Target, a CBS domain-containing protein (possibly just one domain of it): MFTIEAIMSTELVTVAPSASLAEARSLLHKHRIHHLPVVNAGNDLVGLITLTDLLAATDSKLRDSDSRIHATDICITEVMVTDVITVDARASLRQAALFIEKHKIGCLPVISNGKLEGIITDTDFVAVAINLLEMLEETEQDDEDLDDDGDDVEYQESA

Starting design, a 72-residue minibinder: SFKNLKFDEDMIFSILKELRSMARRKDIDEIVKNVPDPEDAEKLKRLLRLLKSMDEEEIEELAKFMFRKLNQ

Structure prediction before any mutation:
Amino acid sequence: MFTIEAIMSTELVTVAPSASLAEARSLLHKHRIHHLPVVNAGNDLVGLITLTDLLAATDSKLRDSDSRIHATDICITEVMVTDVITVDARASLRQAALFIEKHKIGCLPVISNGKLEGIITDTDFVAVAINLLEMLEETEQDDEDLDDDGDDVEYQESA
Amino acid sequence: SFKNLKFDEDMIFSILKELRSMARRKDIDEIVKNVPDPEDAEKLKRLLRLLKSMDEEEIEELAKFMFRKLNQ
């Protein structure tokens, strides 16, 4: 029985709720990631920032400046999503996929004992799909090298 | 890493359904743009195009076929 723990990303870059928009943007760029979980000191998930939402908020807030509002002056709590859809670490791949499809989300945080353990994204599903296709190809190549009959004969009288 | 994964039929079915969902909401070229091996990218593109037009019963049959191939 495979759980989502087997496919989830566990090398997480996170940010504190006290961070600025500029700091969050820097982390997203530095680590080449598109989703940034916001966690408090206890490692409780309190929000999620997407690169798309961050860029939209940066453009809107800076364009609307009657003044010189800088990204260092904007707290990420003003732009983060707080009603974050999550899944338990013991969930099945089927359950995770259904949540992603139902809620049309690009990142699904994985929680265990109230704490952030990982994330699942479309990139993880692509990686698993490639692995599946490579394994199928290896099986096909082995058969071709050894026998090259290519048939699906279920029964053959040998004696 | 995924090398220790054993794909059962339900897992394959779930992967195929999610791939279909991605192909219906995203450009297939965007889905595969970061796949390093061009041959793998082309194979995934063909699978995504196929899945995009399939219903759930057809995906179930494909999952059974893939599962059988992996266990032969």
């Amino acid at each position: 029985m495979f759980t989502i723990e087997a496919i989830m990303s566990t090398e997480l870059v996170t940010v504190a709720p006290s961070a600025s928009l500029a700091e969050a943007r820097s982390l997203l760029h530095k680590h080449r990631i598109h989703h940034l979980p916001v966690v408090n000191a206890g490692n409780d998930l309190v929000g999620l920032i997407t690169l798309t939402d961050l860029l939209a908020a940066t453009d809107s807030k800076l364009r609307d400046s009657d003044s010189r509002i800088h990204a260092t002056d904007i707290c990420i709590t003003e732009v983060m999503v707080t009603d974050v859809i999550t899944v338990d670490a013991r969930a099945s791949l089927r359950q995770a996929a259904l949540f992603i499809e139902k809620h049309k989300i690009g990142c699904l945080p994985v929680i265990s004992n109230g704490k952030l353990e990982g994330i699942i994204t479309d990139t993880d599903f692509v990686a698993v799909a490639i692995n599946l296709l490579e394994m199928l190809e290896e099986t096909e190549q082995d058969d071709e090298d050894l026998d090259d009959d290519g048939d699906d004969v279920e029964y053959q009288e040998s004696a | 890493s995924f090398k220790n994964l054993k794909f059962d039929e339900d897992m394959i079915f779930s992967i195929l359904k999610e791939l279909r969902s991605m192909a219906r909401r995203k450009d297939i070229d965007e889905i595969v743009k970061n796949v390093p091996d061009p041959e793998d990218a082309e194979k995934l593109k063909r699978l995504l195009r196929l899945l995009k037009s399939m219903d759930e019963e057809e995906i179930e049959e494909l999952a059974k076929f893939m599962f059988r191939k992996l266990n032969q």

The site is helical and largely hydrophobic. Its main stretch runs from target Phe125 to Leu136, bordered by acidic Asp122, Glu134 and Glu137, with Leu93 and Arg94 nearby. The binder meets it mainly through its N-terminal loop and helices 1, 3 and 4. Residues numbered above 72 always belong to the target, and lower numbers belong to the binder unless marked otherwise.

Every structure and every effect on binding here is computed from a model of the interface, and none is measured. Each variant is built on the incumbent, the best design so far, and compared with it.

## Variant 1: the N-terminus and helices 1 and 2

The predicted affinity of the F2M, S14P, S21V, I31K variant comes out far behind the starting design's. The model cannot place it reliably, so explanations are inferences. Phe2 normally rests against target Ile7, Ala127, Val128 and Asn131, and methionine lacks its flat ring. Proline may also disrupt helix 1 just where Ser14 meets Arg94.

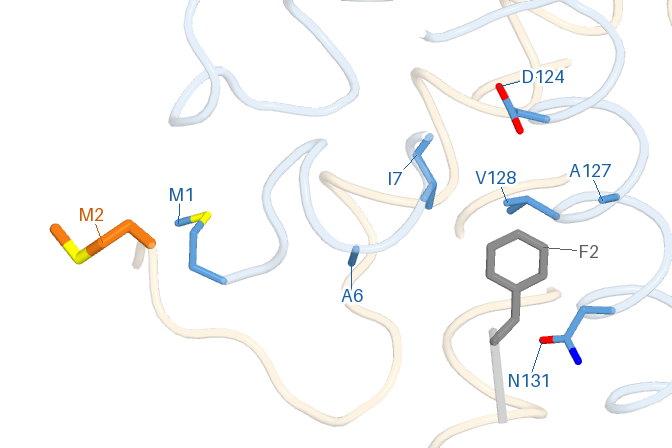
F2M laid onto the earlier pose near target Ile7, Val128 and Asn131, with the old side chain gray, the new one orange and target residues blue. These views use one predicted model apiece and draw its polar contacts as dashes; the text counts only contacts that most of the models share.

## Variant 2: rearranging positive charges

R25I, K43R, L47R and R68K versus the incumbent: much weaker in the prediction, with no trustworthy binding arrangement. Ile25 cannot keep Arg25's salt bridge to Asp122. L47R puts a charge where leucine lay against hydrophobic Leu133, a plausible cost, though the four swaps cannot be separated.

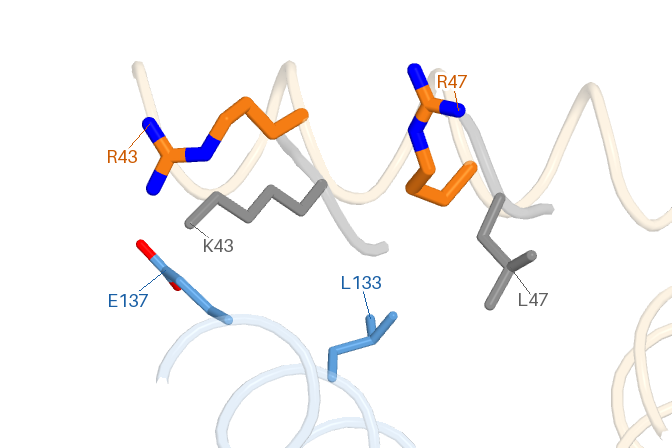
L47R and K43R overlaid on the earlier pose beside target Leu133 and Glu137.

## Variant 3: the first loop and helix 1

Swap in F2W, L5N, E18D and L19F, and the design is predicted to bind far more weakly. Its position on the target is uncertain. Larger rings may crowd the places where Phe2 meets Val128 and Leu19 meets Ala129, while polar Asn5 is a poor substitute for leucine against the target's own Phe2.

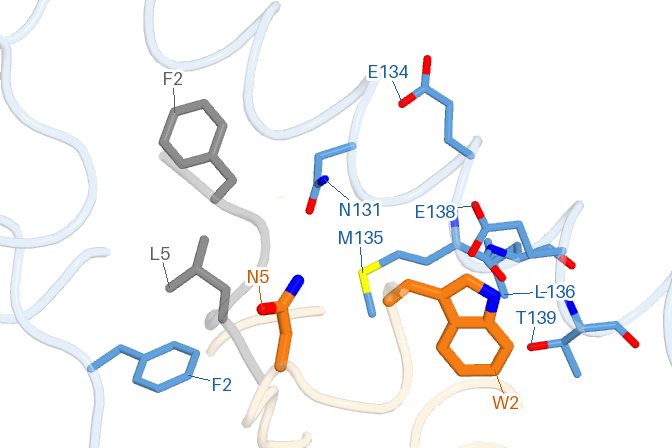
F2W and L5N laid onto the earlier pose, with target Phe2, Asn131 and Met135.

## Variant 4: polar groups around the site

The computed affinity of the F7Y, E18K, D40N, K69R variant comes out even with the incumbent's. Lys18 turns a like-charge encounter with Asp122 into a salt bridge, and Arg69 pairs with Glu140. Tyr7 adds hydrogen bonds to Asn131 and the Val128 backbone, and Asn40 adds one to Glu134. These gains may be offset elsewhere: Asp10 loses its bridge to Arg94, Ile15 leaves Ala129, and Val35 leaves Ile130.

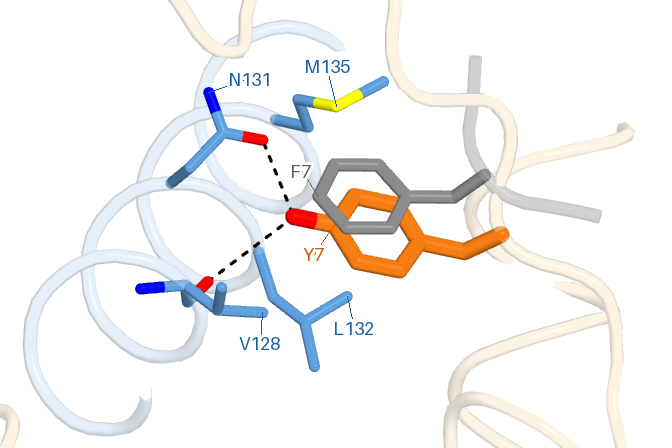
F7Y among target Val128, Asn131, Leu132 and Met135.

## Variant 5: reshaping hydrophobic side chains

I12L, V35P, L44F and M66L versus the incumbent: far weaker as modelled, without a dependable pose. All four original residues touch the main hydrophobic stretch, with Ile12 on Leu132, Val35 on Ile130, Leu44 on Val126, Ile130 and Leu133, and Met66 on Leu136. The replacements are nonpolar too, which suggests that shape matters here.

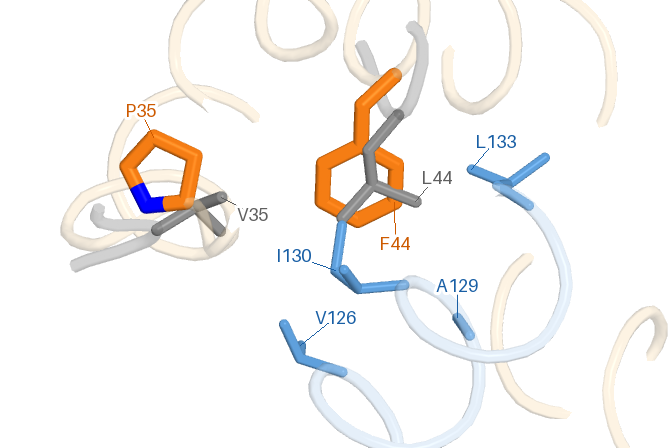
L44F and V35P overlaid on the earlier pose near target Val126, Ile130 and Leu133.

## Variant 6: two charges removed

Swap in R25Q and D40S, and the expected binding is much like the incumbent's. Gln25 gives up the salt bridge to Asp122. Ser40 removes a negative charge beside Glu134 but only grazes Ile130, which aspartate lay against. The effects may cancel, or each may be small.

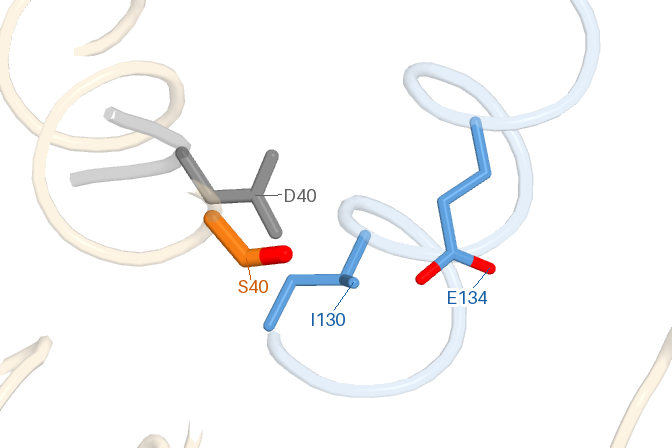
D40S beside target Ile130 and Glu134.

## Variant 7: rings at positions 11 and 44

The predicted affinity of the M11Y, L44H variant falls far behind the incumbent's, and the model finds no convincing placement. Flexible Met11 fits against target Phe2 and Leu93, while Leu44 sits among three aliphatic target side chains. A rigid ring bearing polar atoms could suit either place badly.

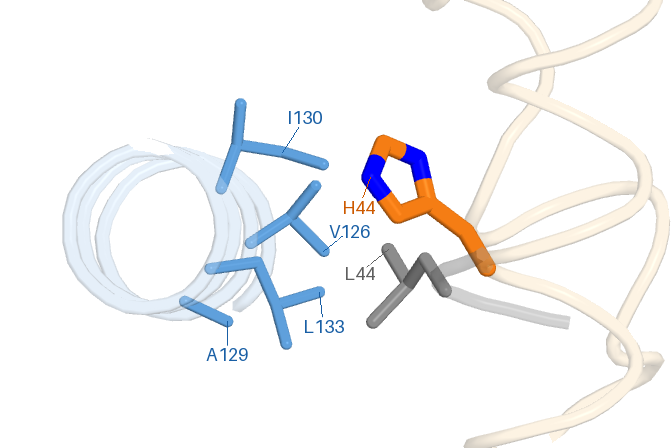
L44H laid onto the earlier pose among target Val126, Ala129, Ile130 and Leu133.

## Variant 8: a pair of arginines

E18R and K69R versus the incumbent: stronger in the prediction. Glu18 held a negative charge near Asp122, whereas Arg18 forms salt bridges with both Asp122 and Glu101 and still lies against Phe125. In helix 4, Lys69 only brushed the target, but Arg69 rests on Glu140 and pairs with Asp143. Ser21 also gains a hydrogen bond to Glu101.

Arginine's long reach and broad charged tip plausibly suit these acidic borders. Neither swap can claim the gain alone, and both carry forward in the new incumbent.

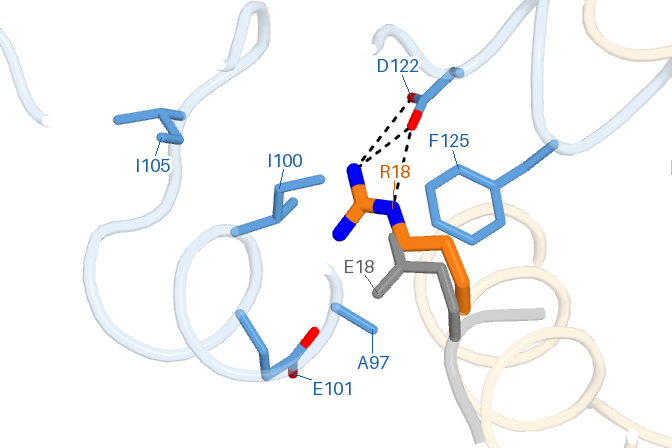
E18R with target Glu101, Asp122 and Phe125.

## Variant 9: two neighbors of target Leu132

Swap in F7Y and I12L, and the model predicts a much weaker binder. Tyr7 hydrogen-bonds to Asn131 but loses phenylalanine's contact with Val128, and Ile15 slips off Ala129. Leu12 still touches Leu132, so the contacts hardly explain so large a drop. Suspicion leans toward I12L, since it also appears in variant 5 while F7Y is tolerated in variant 4.

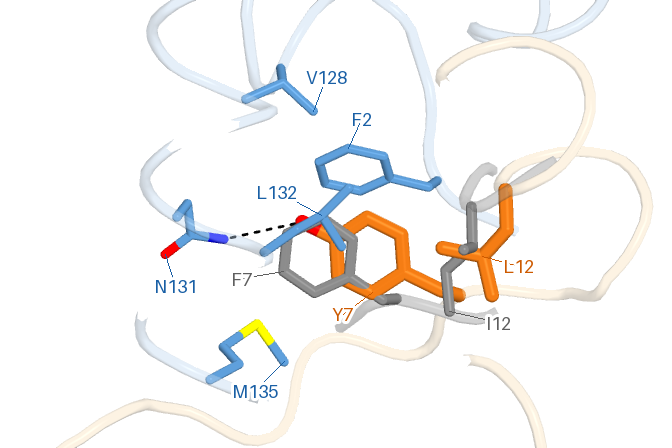
F7Y and I12L near target Val128, Asn131 and Leu132.

## Variant 10: phenylalanine at position 17

The computed affinity of the K17F variant comes out ahead of the incumbent's. Lys17, in helix 1, has no lasting contact with the target, whereas Phe17 lies against Leu98 and Glu101. Elsewhere, Glu60 gains a salt bridge to Arg94 and Ile15 leaves Leu93. The ring probably helps by covering more hydrophobic surface. This lone swap earns the credit and joins the incumbent.

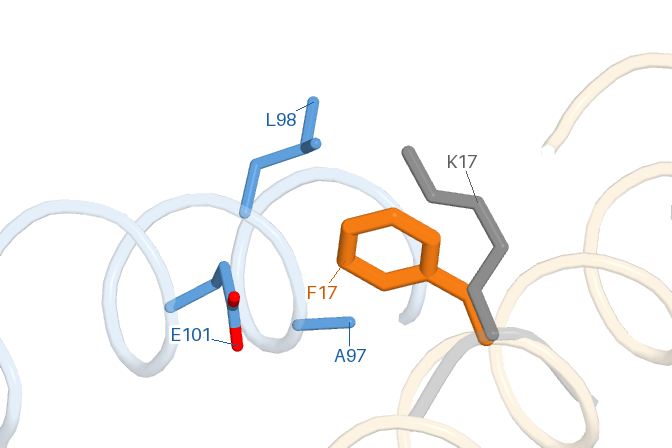
K17F beside target Ala97, Leu98 and Glu101.

## Variant 11: helices 1 and 3

F13W, S14A, E39H and D40L versus the incumbent: predicted to be stronger. Trp13 keeps phenylalanine's contact with Arg94 and extends to Leu98. Ala14, a good helix former, stays on Leu93 but gives up serine's hydrogen bond to the Arg94 backbone.

In helix 3, two acids that faced target acids disappear. His39 hydrogen-bonds to Glu137, and Leu40 lies against Ile130 and Glu134. Less repulsion and broader packing probably outweigh the lost polar links, including Glu60's bridge to Arg94. All four swaps carry forward, their separate contributions unknown.

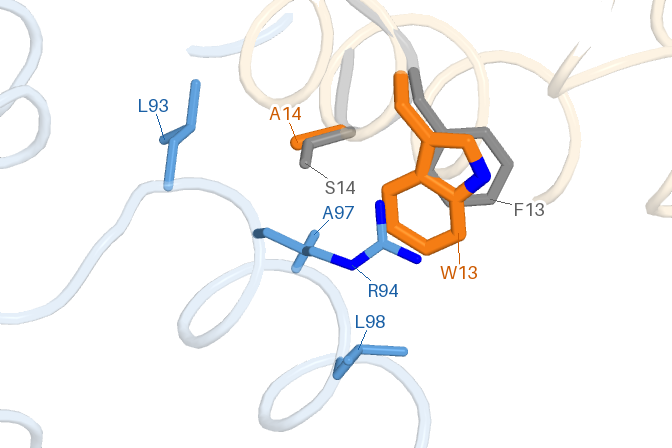
S14A and F13W near target Leu93, Arg94 and Leu98.

## Variant 12: tyrosines in the first loop

Swap in F2Y and F7Y, and modelled binding stays level with the incumbent's. Tyr2 keeps most of phenylalanine's contacts but loses target Ile7. Tyr7 hydrogen-bonds to Asn131 and the backbone of Val128 and Leu132. Such bonds may bring little because a buried hydroxyl must first shed water. The result also adds to the suspicion of I12L in variant 9.

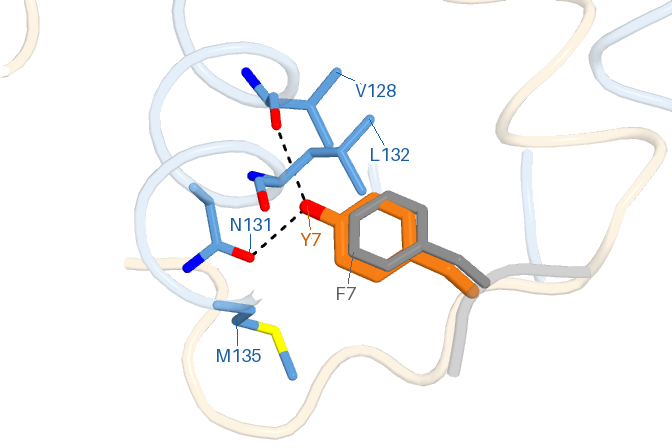
F7Y with target Val128, Asn131, Leu132 and Met135.

## Variant 13: changes at both ends

The predicted affinity of the F7N, D10N, K43A, L70Y variant trails the incumbent's by a wide margin. Small, polar Asn7 abandons phenylalanine's contacts with Val128, Asn131, Leu132 and Met135, a likely cause. Asn10 reduces the Arg94 salt bridge to a hydrogen bond, while Ala43 replaces a lysine already scarcely in contact. Tyr70 reaches Leu132, but Ile12 loses that residue and Met66 loses Leu136.

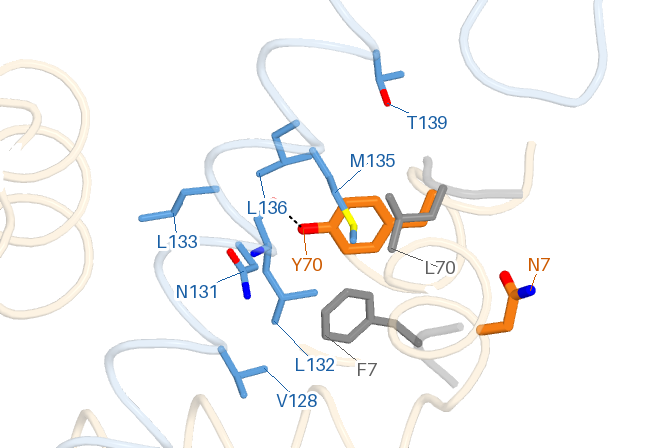
L70Y and F7N around target Leu132, Met135 and Leu136.

## Variant 14: positions 7 and 25

F7L and R25K versus the incumbent: equivalent in the model. Leu7 lets go of Val128 and Asn131 but still covers Leu132 and Met135. Lys25 preserves the salt bridge that Arg25 now makes with Glu101. Position 7 appears to need hydrophobic bulk more than an aromatic ring.

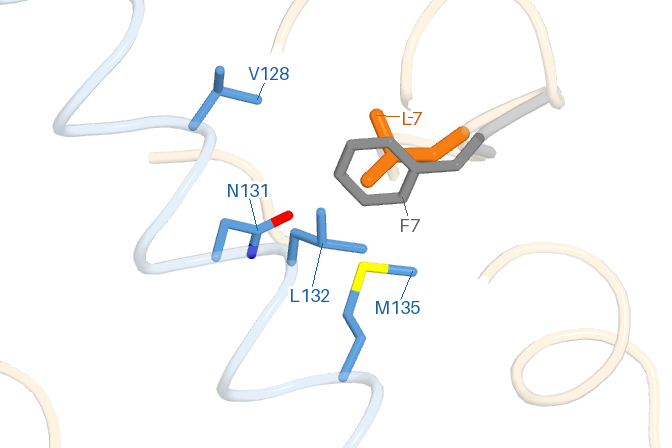
F7L beside target Leu132 and Met135.

## Variant 15: phenylalanine at position 40

Swap in L40F, and the design is expected to bind about as well as the incumbent. The ring keeps leucine's contacts with Ile130 and Glu134 and adds Leu133 and Glu137. Touching more residues brings no clear gain, perhaps because part of the added surface is charged.

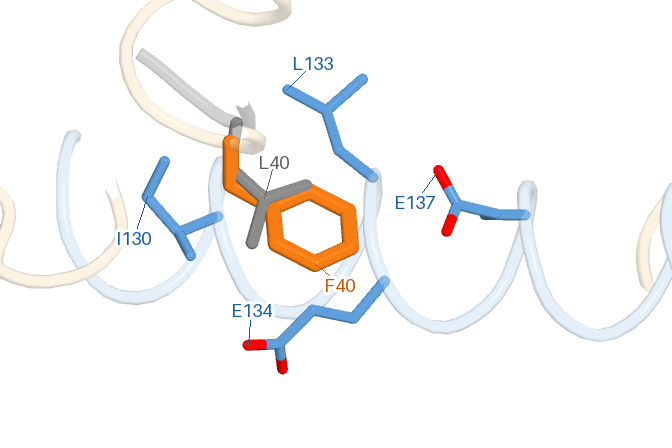
L40F among target Ile130, Leu133, Glu134 and Glu137.

## Variant 16: redistributing bulk

The computed affinity of the F2N, I15V, K43H, L44W variant comes out behind the incumbent's. Asn2 holds none of phenylalanine's contacts, the shorter Val15 no longer reaches Leu132, and His43 remains peripheral. Trp44 adds Val126 and Ala129 to leucine's contacts, but neighboring Leu40 comes off Ile130. The packing lost across these positions probably outweighs what tryptophan adds.

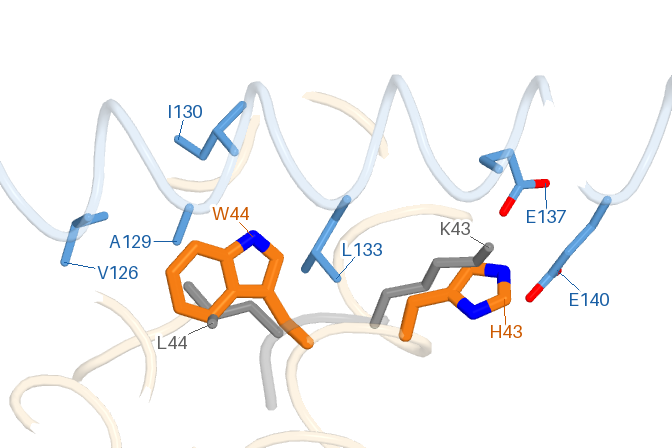
L44W and K43H near target Ile130, Leu133 and Glu137.

## Variant 17: two positions in helix 3

L40F and L44I versus the incumbent: equivalent as predicted. Phe40 makes the same contacts as in variant 15. Ile44 keeps leucine's hold on Ile130 and Leu133 and adds Ala129. An aliphatic side chain of the same size seems acceptable here, whereas every variant with a ring at 44 falls behind, always alongside other swaps.

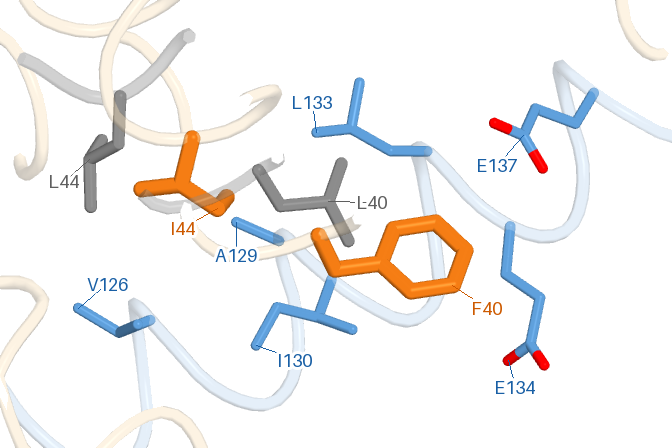
L40F and L44I against target Ala129, Ile130 and Leu133.

## Variant 18: amides at positions 13 and 69

Swap in W13Q and R69N, and the binder ends up weaker in the prediction. Gln13 hydrogen-bonds to Arg94 but gives up tryptophan's packing there and on Leu98. Short, neutral Asn69 loses the salt bridge to Glu140. Asp10 also loses its bridge to Arg94, and Ile15 leaves Leu132. Either swap, or both, could be responsible.

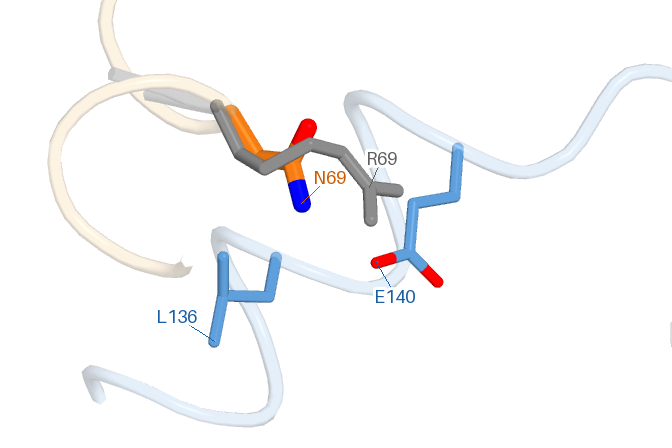
R69N near target Leu136 and Glu140.

## Variant 19: asparagine at position 25

The predicted affinity of the R25N variant comes out even with the incumbent's. Asn25 loses the salt bridge to Glu101 and makes no lasting replacement contact, while Arg69 picks up Asp143. The lost bridge seems dispensable, perhaps because Arg18 already pairs with Glu101.

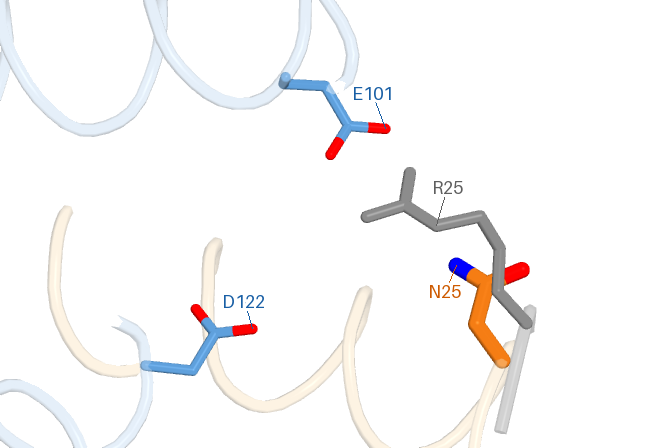
R25N near target Glu101 and Asp122.

## The design and its target

Variant 11 is the best design overall, carrying F13W, S14A, K17F, E18R, E39H, D40L and K69R. It is predicted to bind far more strongly than the starting design, with a confidently modelled interface.

Final sequence: SFKNLKFDEDMIWAILFRLRSMARRKDIDEIVKNVPDPHLAEKLKRLLRLLKSMDEEEIEELAKFMFRRLNQ

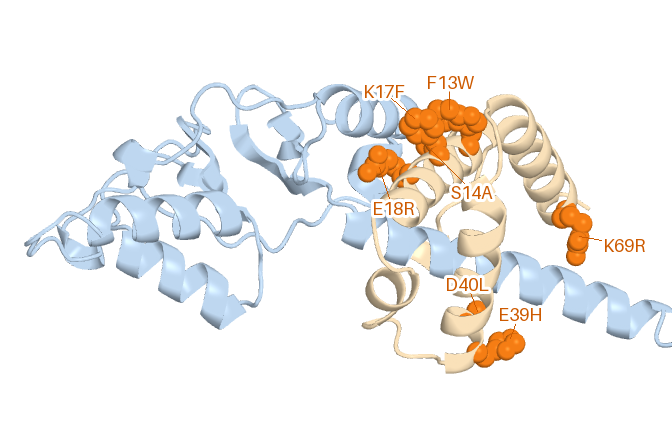
The whole final complex, with the target pale blue, the binder pale orange and side chains that differ from the start as orange spheres.

The predictions favor a closely fitted hydrophobic center. Phe2, Phe7, Ile12 and Ile15 cover the region around target Val128 and Leu132, while Leu40, Leu44, Leu47, Met66 and Leu70 follow the surface from Ile130 to Leu136. Position 2 accepts phenylalanine or tyrosine, position 7 those or leucine, position 40 leucine or phenylalanine, and position 44 leucine or isoleucine. Isoleucine is the safer choice at 12.

Around that center, they favor aromatic side chains reaching target Leu98, most clearly Phe17 and probably Trp13. The acidic borders appear to suit arginine at 18, facing Glu101 and Asp122, and at 69, facing Glu140, with uncharged residues at 39 and 40. Position 25 tolerates losing its charge.

The predictions discourage small polar residues at 2 and 7, rings at 44, a charge at 47 and proline within helix 1, although each warning rests on variants with several swaps. Extra contacts or hydrogen bonds alone often change little. The favored designs preserve the central fit, extend hydrophobic coverage and avoid placing acid against acid.